# Fitting an antibody to a putative gamma-glutamylcyclotransferase

The surface this antibody Fv covers is a set of strands and adjoining loops, rich in acidic side chains, with some hydrophobic ones and a protruding tryptophan. It belongs to a putative gamma-glutamylcyclotransferase from the FCB group. Every structure and binding effect here is computed, with nothing measured.

Target: MNFFAYGSLIFEEVMYAVTGRRFEHCEAILVGYSRYQVRNASYPGLIQQINGRIEGVLYKDLDTLSWRQLDRFEGEYYARTAVHVMIDWEETTEAETYVFRETHRSLLSDEPWDSERFRMEHLDAFLGRYPGFERIDSDSTQ

Starting antibody: VH: EVQLQQSGAELVKPGASVKLSCTASGFTFTSYFFHWVKQRPEQGLEWIGRIDPYDGSTKYDPKFQGKATITADTSSNSAYLQLSSLTSEDTAVYYCSRYSIFKGLDYWGQGTLVTVSA VL: DIQMTQSPSSLSASLGGKVTITCKASQDIENWLAWYQHKPGKGPRLLIHYASNLEPGIPSRFSGSGSGRDYSFSISNLEPEDIATYYCLQISKGLTFGGGTKLEIK

Here is the predicted structure of the unmutated complex.
Amino acid sequence: MNFFAYGSLIFEEVMYAVTGRRFEHCEAILVGYSRYQVRNASYPGLIQQINGRIEGVLYKDLDTLSWRQLDRFEGEYYARTAVHVMIDWEETTEAETYVFRETHRSLLSDEPWDSERFRMEHLDAFLGRYPGFERIDSDSTQ
Amino acid sequence: EVQLQQSGAELVKPGASVKLSCTASGFTFTSYFFHWVKQRPEQGLEWIGRIDPYDGSTKYDPKFQGKATITADTSSNSAYLQLSSLTSEDTAVYYCSRYSIFKGLDYWGQGTLVTVSA
Amino acid sequence: DIQMTQSPSSLSASLGGKVTITCKASQDIENWLAWYQHKPGKGPRLLIHYASNLEPGIPSRFSGSGSGRDYSFSISNLEPEDIATYYCLQISKGLTFGGGTKLEIK
């Protein structure tokens, strides 16, 4: 199953730190959703929103172990959800992504999350907290 | 820096075939689709087709079915356009370009002139 | 198949002036339209994507607008380096170029 990344996992270094693996990947667009910064965090949550459009990365053909590592990294605030993402004109493909749970919606700010800002301002610090390829879940979901 | 480097100009006879190359650097080759575009002298730009280097899948404009064959080689980070049964109508500059679903054709090669002359 | 009608096919304008080029699609393309500058001997250069978004490094005197089927591209404060042929491209369903507009400055 393919994985659509819209937050910190857009960056291959983060994906590798969480899963210990590299995956083939491409650009993809998710329609009908928006992403907002989680309060007091550098990473986002994804919610359904009419006319929303998210540019992200599609990682291809994840194995079962990698899905377990992603589930653990995302934690309880997110639900793994089946979606269709655009990879070319008139062409969509199936993926799973992590949608912020309604029960925790108050943890999202109204500030749109910006991937370039994350890359420039937060990526190195985010990776520096991560002890190699074994774990990352203790820093992003607390 | 994203770069697409195309092979050099070709002078070929009618009825022959030619294979043009486009070598990518500065990004992950298999992460993007590659497109080929034709421009005849004093004419506009004309889409030929594209390839996904991840799985080798292709799409072509109907006008180029049977004329053009697009391939890719992940070991050399190169896309190729083969043109068969050349005629004077195939005299043109051929461009390769990288496709971003966010932006369209965002980076282009320098073009390869193919001249079909008896 | 989406057809793109680009107007005008050629244009002559003065330095410091303003020009506008239009593209009309045969059906709604939902802003999936890009504008390119093409100079002889070089590959085309992406200027604007998604109808109105300027690429990094493109001067603000270039602009794009429109929606649905009708799109416009403008250059203000024309400079000598703006001599080129300009193309629109729709990417909503397949890829279709407009016929191009040759810009000369005189």
């Amino acid at each position: 199953m393919n994985f659509f990344a819209y937050g910190s996992l857009i960056f291959e270094e983060v994906m590798y730190a969480v899963t210990g693996r590299r995956f083939e990947h491409c650009e993809a667009i998710l329609v009908g959703y928006s992403r907002y910064q989680v309060r007091n965090a550098s990473y986002p949550g994804l919610i359904q929103q009419i006319n929303g459009r998210i540019e992200g990365v599609l990682y291809k053909d994840l194995d079962t172990l990698s899905w377990r590592q992603l589930d653990r990294f995302e934690g309880e605030y997110y639900a793994r959800t089946a979606v269709h993402v655009m990879i070319d004109w008139e062409e969509t493909t199936e993926a799973e992504t992590y949608v912020f749970r309604e029960t925790h919606r108050s943890l999202l700010s109204d500030e749109p999350w910006d991937s370039e800002r994350f890359r420039m301002e937060h990526l190195d610090a985010f990776l520096g907290r991560y002890p190699g390829f074994e774990r990352i879940d203790s820093d992003s979901t607390q | 820096e994203v770069q697409l480097q195309q092979s050099g100009a070709e002078l070929v006879k009618p009825g022959a075939s030619v294979k043009l190359s486009c070598t990518a650097s500065g990004f992950t080759f298999t992460s993007y689709f590659f497109h080929w575009v034709k421009q005849r002298p004093e004419q506009g730009l004309e889409w030929i087709g594209r390839i996904d280097p991840y799985d080798g899948s292709t799409k072509y404009d109907p006008k180029f079915q049977g004329k053009a064959t697009i391939t890719a080689d992940t070991s050399s980070n190169s896309a190729y356009l083969q043109l068969s049964s050349l005629t004077s109508e195939d005299t043109a500059v051929y461009y390769c370009s990288r496709y971003s679903i966010f932006k369209g054709l965002d980076y282009w090669g320098q073009g390869t002139l193919v001249t079909v002359s008896a | 198949d989406i057809q793109m009608t680009q107007s005008p096919s050629s244009l002559s304008a003065s330095l410091g002036g303003k020009v506008t080029i239009t593209c009309k699609a045969s059906q709604d393309i939902e802003n999936w339209l890009a504008w390119y500058q093409h100079k002889p001997g070089k590959g085309p250069r992406l200027l604007i994507h998604y109808a109105s978004n300027l690429e990094p490094g493109i001067p603000s005197r270039f602009s794009g607008s429109g929606s649905g089927r009708d799109y416009s591209f403008s250059i203000s404060n024309l400079e000598p380096e703006d001599i080129a042929t300009y193309y629109c491209l729709q990417i909503s369903k397949g890829l279709t170029f407009g016929g191009g507009t040759k810009l000369e400055i005189k």

H: and L: mark the antibody's heavy and light chains, each numbered sequentially; unprefixed residues are the target's. Each mutant is compared with the parent, the best design so far.

## H:Phe102Met + L:Leu95Tyr

Problem: H:Phe102, in CDR-H3, covers Glu27, Ile29, Glu55 and Gly56, while L:Leu95, in CDR-L3, meets Trp89. Is binding impaired by these changes?

Solution: Yes, severely, the prediction says. Methionine reaches only the glutamates, and tyrosine trades Trp89 for a hydrogen bond to Asp88. H:Tyr32 also loses Glu27. Reduced hydrophobic cover may be responsible, at either site.

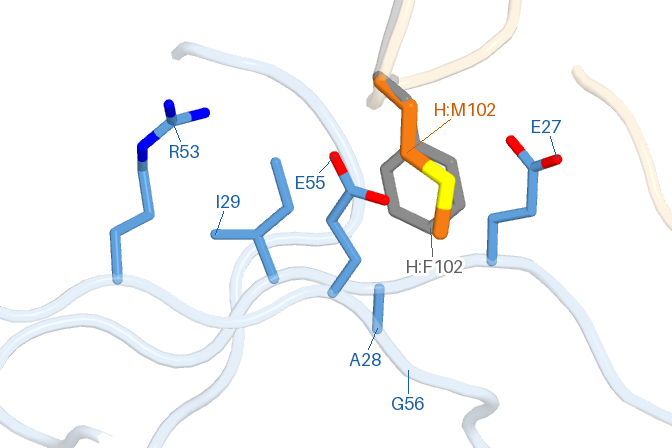
H:Phe102Met near Glu27, Ile29 and Glu55, with the old side chain gray, the new one orange and target residues blue. In every panel, a dashed line is a polar contact in that particular model; only those that persist from model to model count as bonds in the text.

## L:Leu95Val

Problem: Would the antibody bind better or worse with only the leucine against Trp89 shortened?

Solution: Neither; predicted binding is similar. Valine makes no lasting contact, and L:Lys93 loses its salt bridge to Glu90. Both interactions seem dispensable, which points suspicion in the previous mutant toward methionine or tyrosine's bulk.

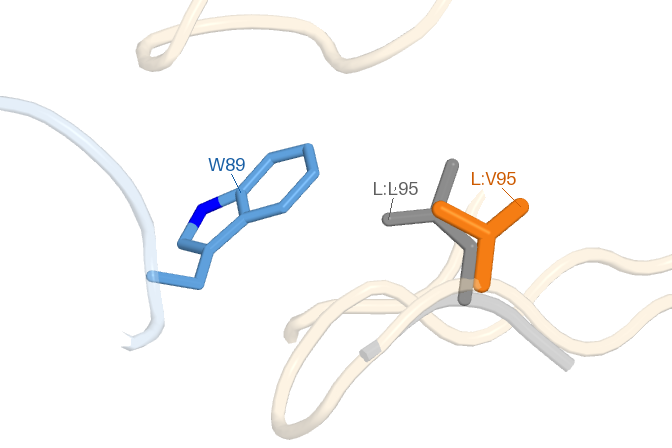
L:Leu95Val beside Trp89.

## H:Arg50Lys + L:Ile91Pro

Problem: H:Arg50, in CDR-H2, forms salt bridges with Asp88 and Glu91; L:Ile91, in CDR-L3, grazes Trp89. How would this mutant fare against the parent?

Solution: Likely on par, by the computation. Lysine keeps only the Asp88 bridge, proline still grazes Trp89, and H:Lys59 gains a bridge to Glu90. Retaining the positive charge may suffice.

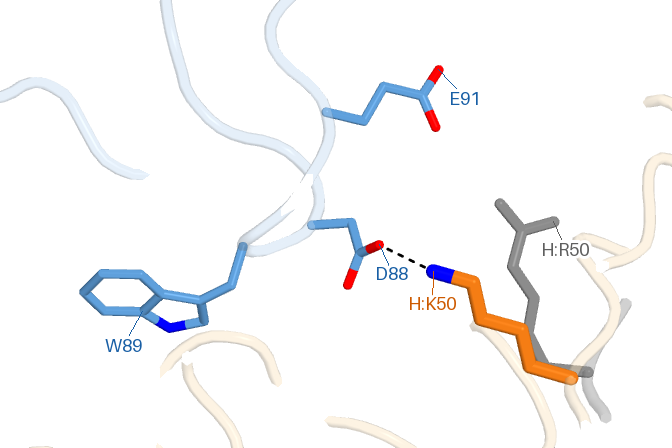
H:Arg50Lys with Asp88, Trp89 and Glu91.

## H:Tyr99Phe + L:Trp32Tyr

Problem: H:Tyr99, in CDR-H3, rests against Asp88, and L:Trp32, in CDR-L1, against Ile29 and Arg53. Should we expect these changes to leave binding intact, or alter it?

Solution: Alter it, for the better, as modelled; this becomes the parent. Phenylalanine only brushes Asp88 and Trp89, while tyrosine hydrogen-bonds to Arg53. That bond may help, but the two changes cannot be separated.

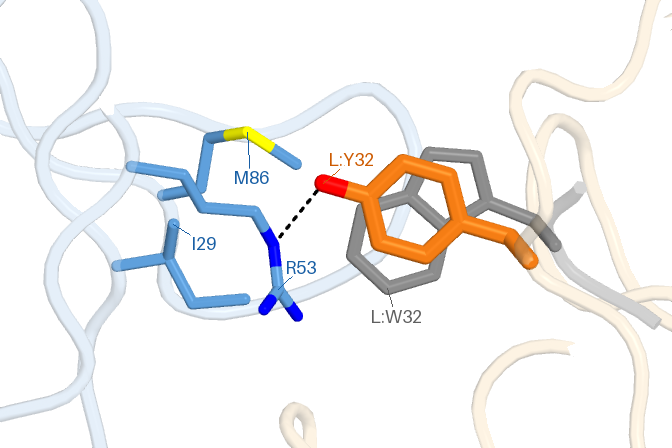
L:Trp32Tyr among Ile29, Arg53 and Met86.

## H:Ser100Gln + L:Tyr32Leu

Problem: H:Ser100, in CDR-H3, hydrogen-bonds to Glu27, and L:Tyr32 to Arg53. Does binding suffer when both are replaced?

Solution: Yes, predicted binding falls steeply, and the antibody cannot be placed reliably. Glutamine may be too long for serine's niche, and leucine has no hydroxyl to offer, but there are no trustworthy contacts to check.

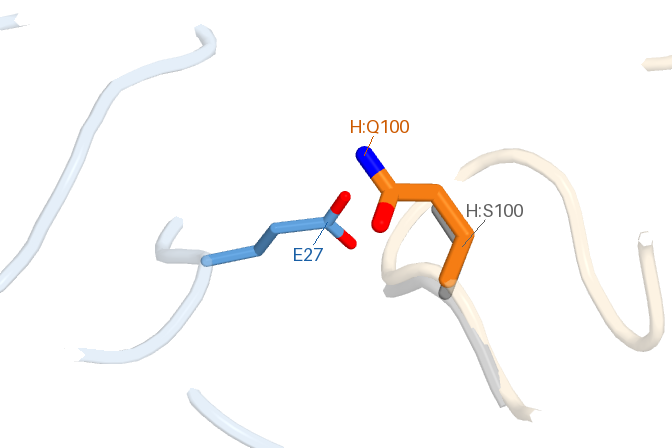
H:Ser100Gln near Glu27, laid onto the parent's pose.

## H:Phe33Tyr

Problem: H:Phe33, in CDR-H1, lies against Asp88. Would the antibody bind more tightly or more weakly with a hydroxyl added to that ring?

Solution: More weakly, according to the prediction. The ring still meets Asp88 but gains no hydrogen bond, and H:Lys59 loses a salt bridge to that aspartate. Perhaps the hydroxyl disturbs the charge pairing.

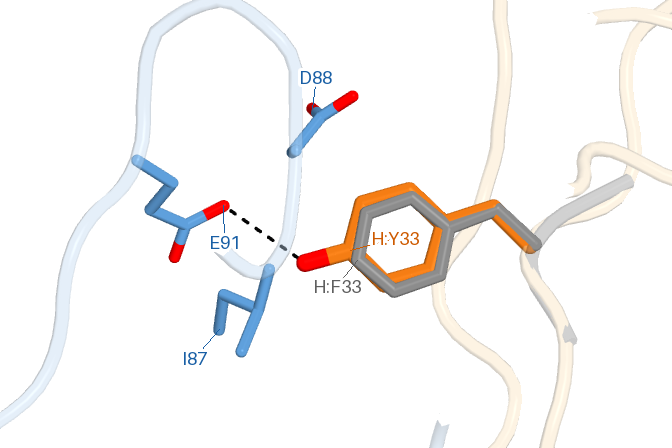
H:Phe33Tyr with Ile87, Asp88 and Glu91.

## H:Phe102Arg

Problem: The patch beneath H:Phe102 includes Glu27 and Glu55. Were the antibody to carry arginine here, how would it compare?

Solution: Likely far worse than the parent, in the model. Arginine bridges both glutamates but, like methionine, abandons Ile29 and Gly56, and H:Tyr32 again loses Glu27. Charge pairing apparently cannot replace a broad, flat ring here.

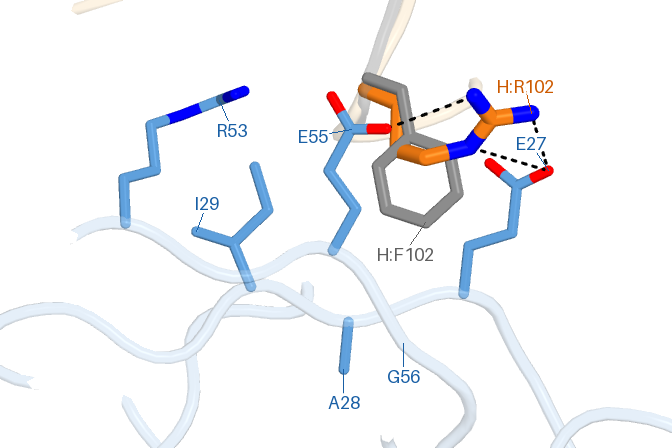
H:Phe102Arg with Glu27, Ile29, Glu55 and Gly56.

## H:Tyr32Asn + H:Tyr54Phe

Problem: H:Tyr32, in CDR-H1, leans on Glu27 and hydrogen-bonds to it; H:Tyr54, in CDR-H2, contacts Glu24 and Lys60. Do these changes leave binding intact, or shift it?

Solution: They shift it for the worse, as computed. Phenylalanine keeps both partners, whereas asparagine hardly reaches Glu27, making it the likelier cause.

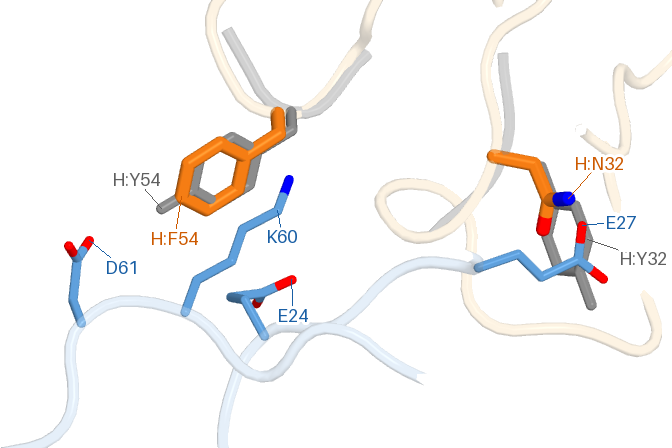
H:Tyr32Asn and H:Tyr54Phe with Glu24, Glu27 and Lys60.

## H:Tyr32His + L:Tyr50Ser

Problem: H:Tyr32 holds Glu27, and L:Tyr50, in CDR-L2, lies along Arg53. Is binding impaired by these smaller side chains?

Solution: Yes, it is predicted to weaken. Histidine touches Glu27 without the hydrogen bond, and serine loses Arg53. Either loss could explain it.

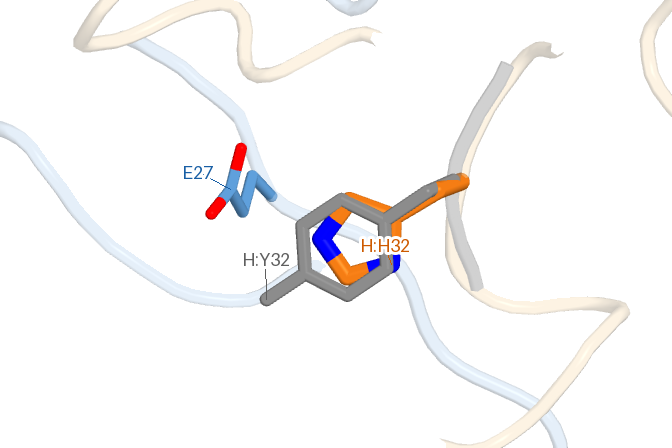
H:Tyr32His beside Glu27.

## H:Phe99Glu + H:Ser100Gly

Problem: H:Phe99 brushes Asp88 and Trp89, and H:Ser100 bonds to Glu27. Would this mutant bind better or worse?

Solution: Much worse, the computation suggests, and no dependable pose emerges. Glutamate could repel Asp88, while glycine removes a hydroxyl and may loosen the loop.

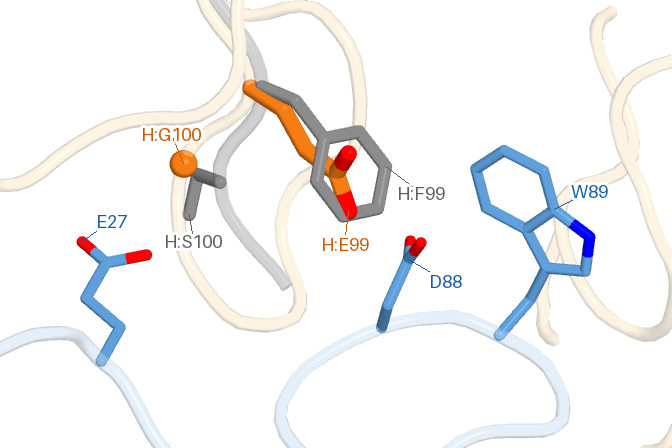
H:Phe99Glu and H:Ser100Gly near Glu27, Asp88 and Trp89, laid onto the parent's pose.

## H:Tyr54Arg

Problem: H:Tyr54 touches the oppositely charged Glu24 and Lys60. How would arginine fare in its place?

Solution: Predicted binding is on par with the parent's. Arginine sits against Lys60 despite their like charges, and H:Thr30 loses its hydrogen bond to Glu24. This edge of the interface seems forgiving.

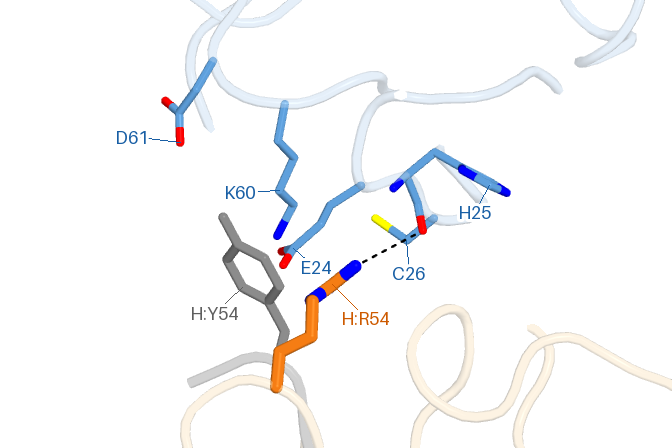
H:Tyr54Arg with Glu24, Lys60 and Asp61.

## H:Asp52Asn

Problem: H:Asp52, in CDR-H2, has no persistent contact with the target. Should we expect its amide counterpart to alter binding?

Solution: Yes, for the better, as predicted, and this becomes the parent. Asparagine makes no steady contact either, so contacts do not explain the gain. Removing a negative charge may ease longer-range repulsion from this acidic surface.

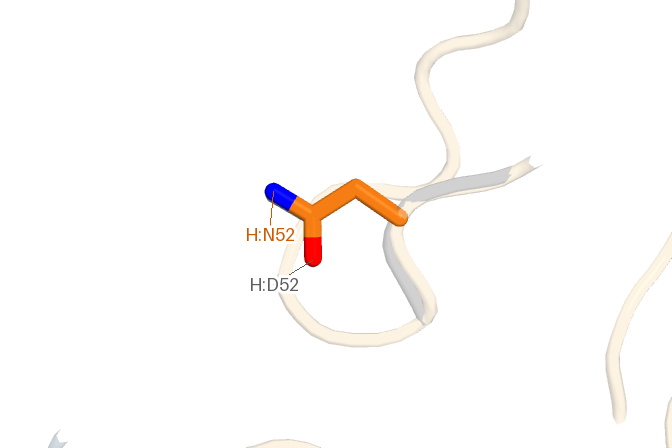
H:Asp52Asn, with no target residue close enough to draw.

## H:Phe99Asn + L:Tyr50His

Problem: H:Phe99 skims Asp88, and L:Tyr50 supports Arg53. Do these changes impair binding?

Solution: Yes, modelled binding declines. Asparagine meets Trp89, but H:Trp47 and H:Arg50 lose it, and histidine lets go of Arg53. Both mutants lacking L:Tyr50 lose that contact and fare worse, though neither isolates it.

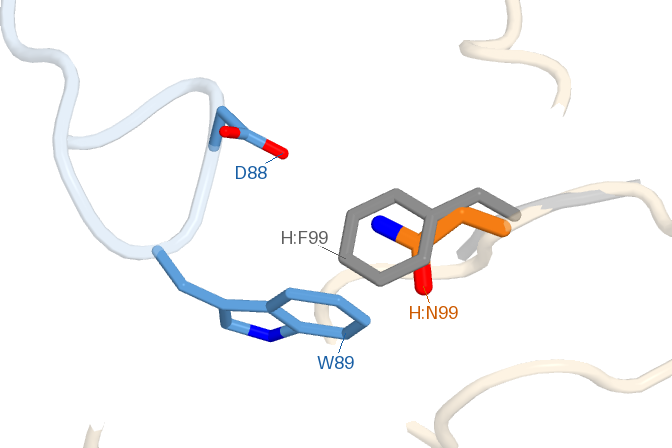
H:Phe99Asn with Asp88 and Trp89.

## H:Phe33Arg + L:Ile91Trp

Problem: H:Phe33 rests on Asp88, and L:Ile91 just reaches Trp89. Would the antibody bind better or worse with both replaced?

Solution: Better, the prediction says, and both changes are carried forward. Arginine bridges Asp88 and hydrogen-bonds to the Ile87 backbone, while H:Lys59 gives up its bridges to Asp88 and Glu91. Unlike tyrosine, arginine supplies a charge of its own, which plausibly helps. The new tryptophan only grazes Trp89 but may contribute indirectly, as H:Phe99 now settles against Trp89.

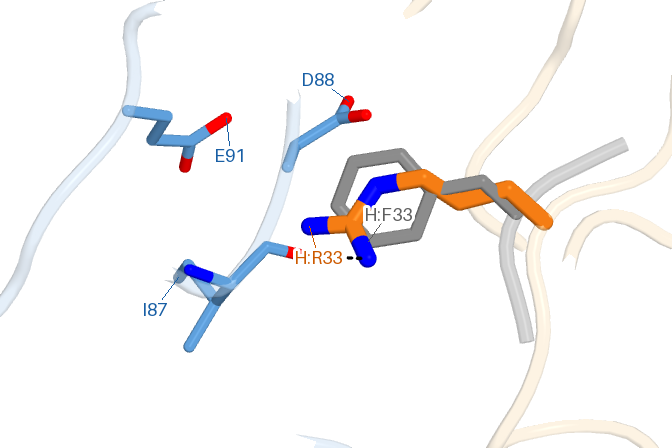
H:Phe33Arg with Ile87, Asp88 and Glu91.

## H:Tyr32Arg + L:Gly94Met

Problem: H:Tyr32 leans on Glu27; L:Gly94, in CDR-L3, scarcely meets Trp89 and Glu90. How would this mutant compare with the parent?

Solution: Likely level with it, as computed. Arginine bridges Glu27 and methionine contacts Trp89, but hydrogen bonds from H:Ser31 to the His25 backbone and from L:Tyr32 to Arg53 disappear. Gains and losses may cancel.

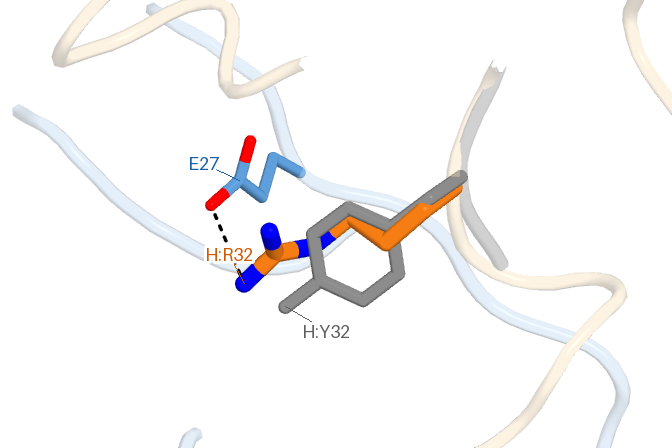
H:Tyr32Arg beside Glu27.

## H:Tyr54Pro

Problem: H:Tyr54 still lies against Glu24 and Lys60. Does proline leave binding intact, or change it?

Solution: It leaves predicted binding about intact. Proline hardly touches Glu24, and hydrogen bonds from H:Thr30 to Glu24 and from H:Arg33 to Ile87 vanish. These contacts apparently contribute little, and the parent stays.

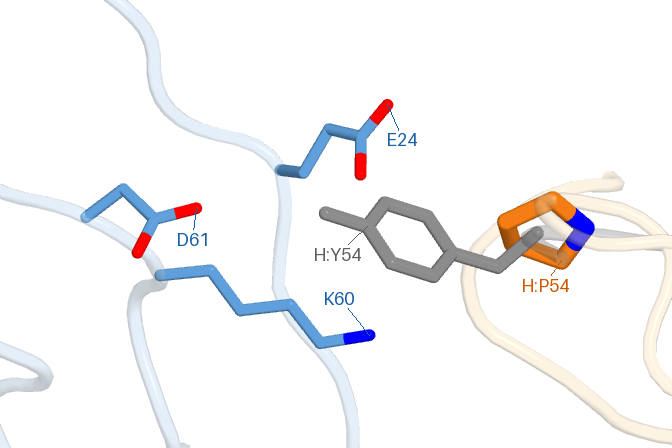
H:Tyr54Pro with Glu24, Lys60 and Asp61.

## What this target wants

The best design carries H:Phe33Arg + H:Asp52Asn + H:Tyr99Phe + L:Trp32Tyr + L:Ile91Trp. It is predicted to bind far better than the starting antibody, with a confidently modelled interface.

Final antibody: VH: EVQLQQSGAELVKPGASVKLSCTASGFTFTSYRFHWVKQRPEQGLEWIGRINPYDGSTKYDPKFQGKATITADTSSNSAYLQLSSLTSEDTAVYYCSRFSIFKGLDYWGQGTLVTVSA VL: DIQMTQSPSSLSASLGGKVTITCKASQDIENYLAWYQHKPGKGPRLLIHYASNLEPGIPSRFSGSGSGRDYSFSISNLEPEDIATYYCLQWSKGLTFGGGTKLEIK

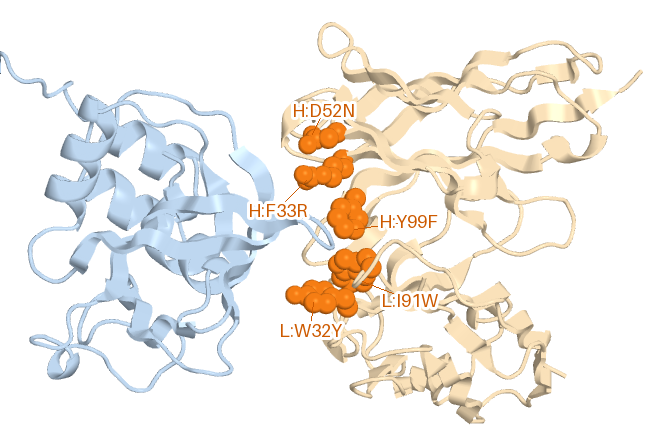
The final complex, with the target pale blue, the antibody pale orange and side chains that differ from the start as orange spheres.

The predictions favor a CDR-H3 that lies closely over Glu27 and Ile29, with an aromatic ring at H:102 and probably a small hydrogen-bonding serine at H:100 and phenylalanine at H:99. H:Ile101, never varied, spans two target strands. Around this core, they favor positive side chains at H:33 and H:50 for Asp88, neutral asparagine at H:52, and tyrosines at L:32 and L:50 for Arg53. At H:32, tyrosine or arginine appears to suit Glu27, while H:54 and L:95 leave some freedom.

They argue against shortening H:32, putting tyrosine at H:33, placing negative charge near this acidic surface, and above all trading the H:102 ring for a flexible side chain, even one that gains salt bridges.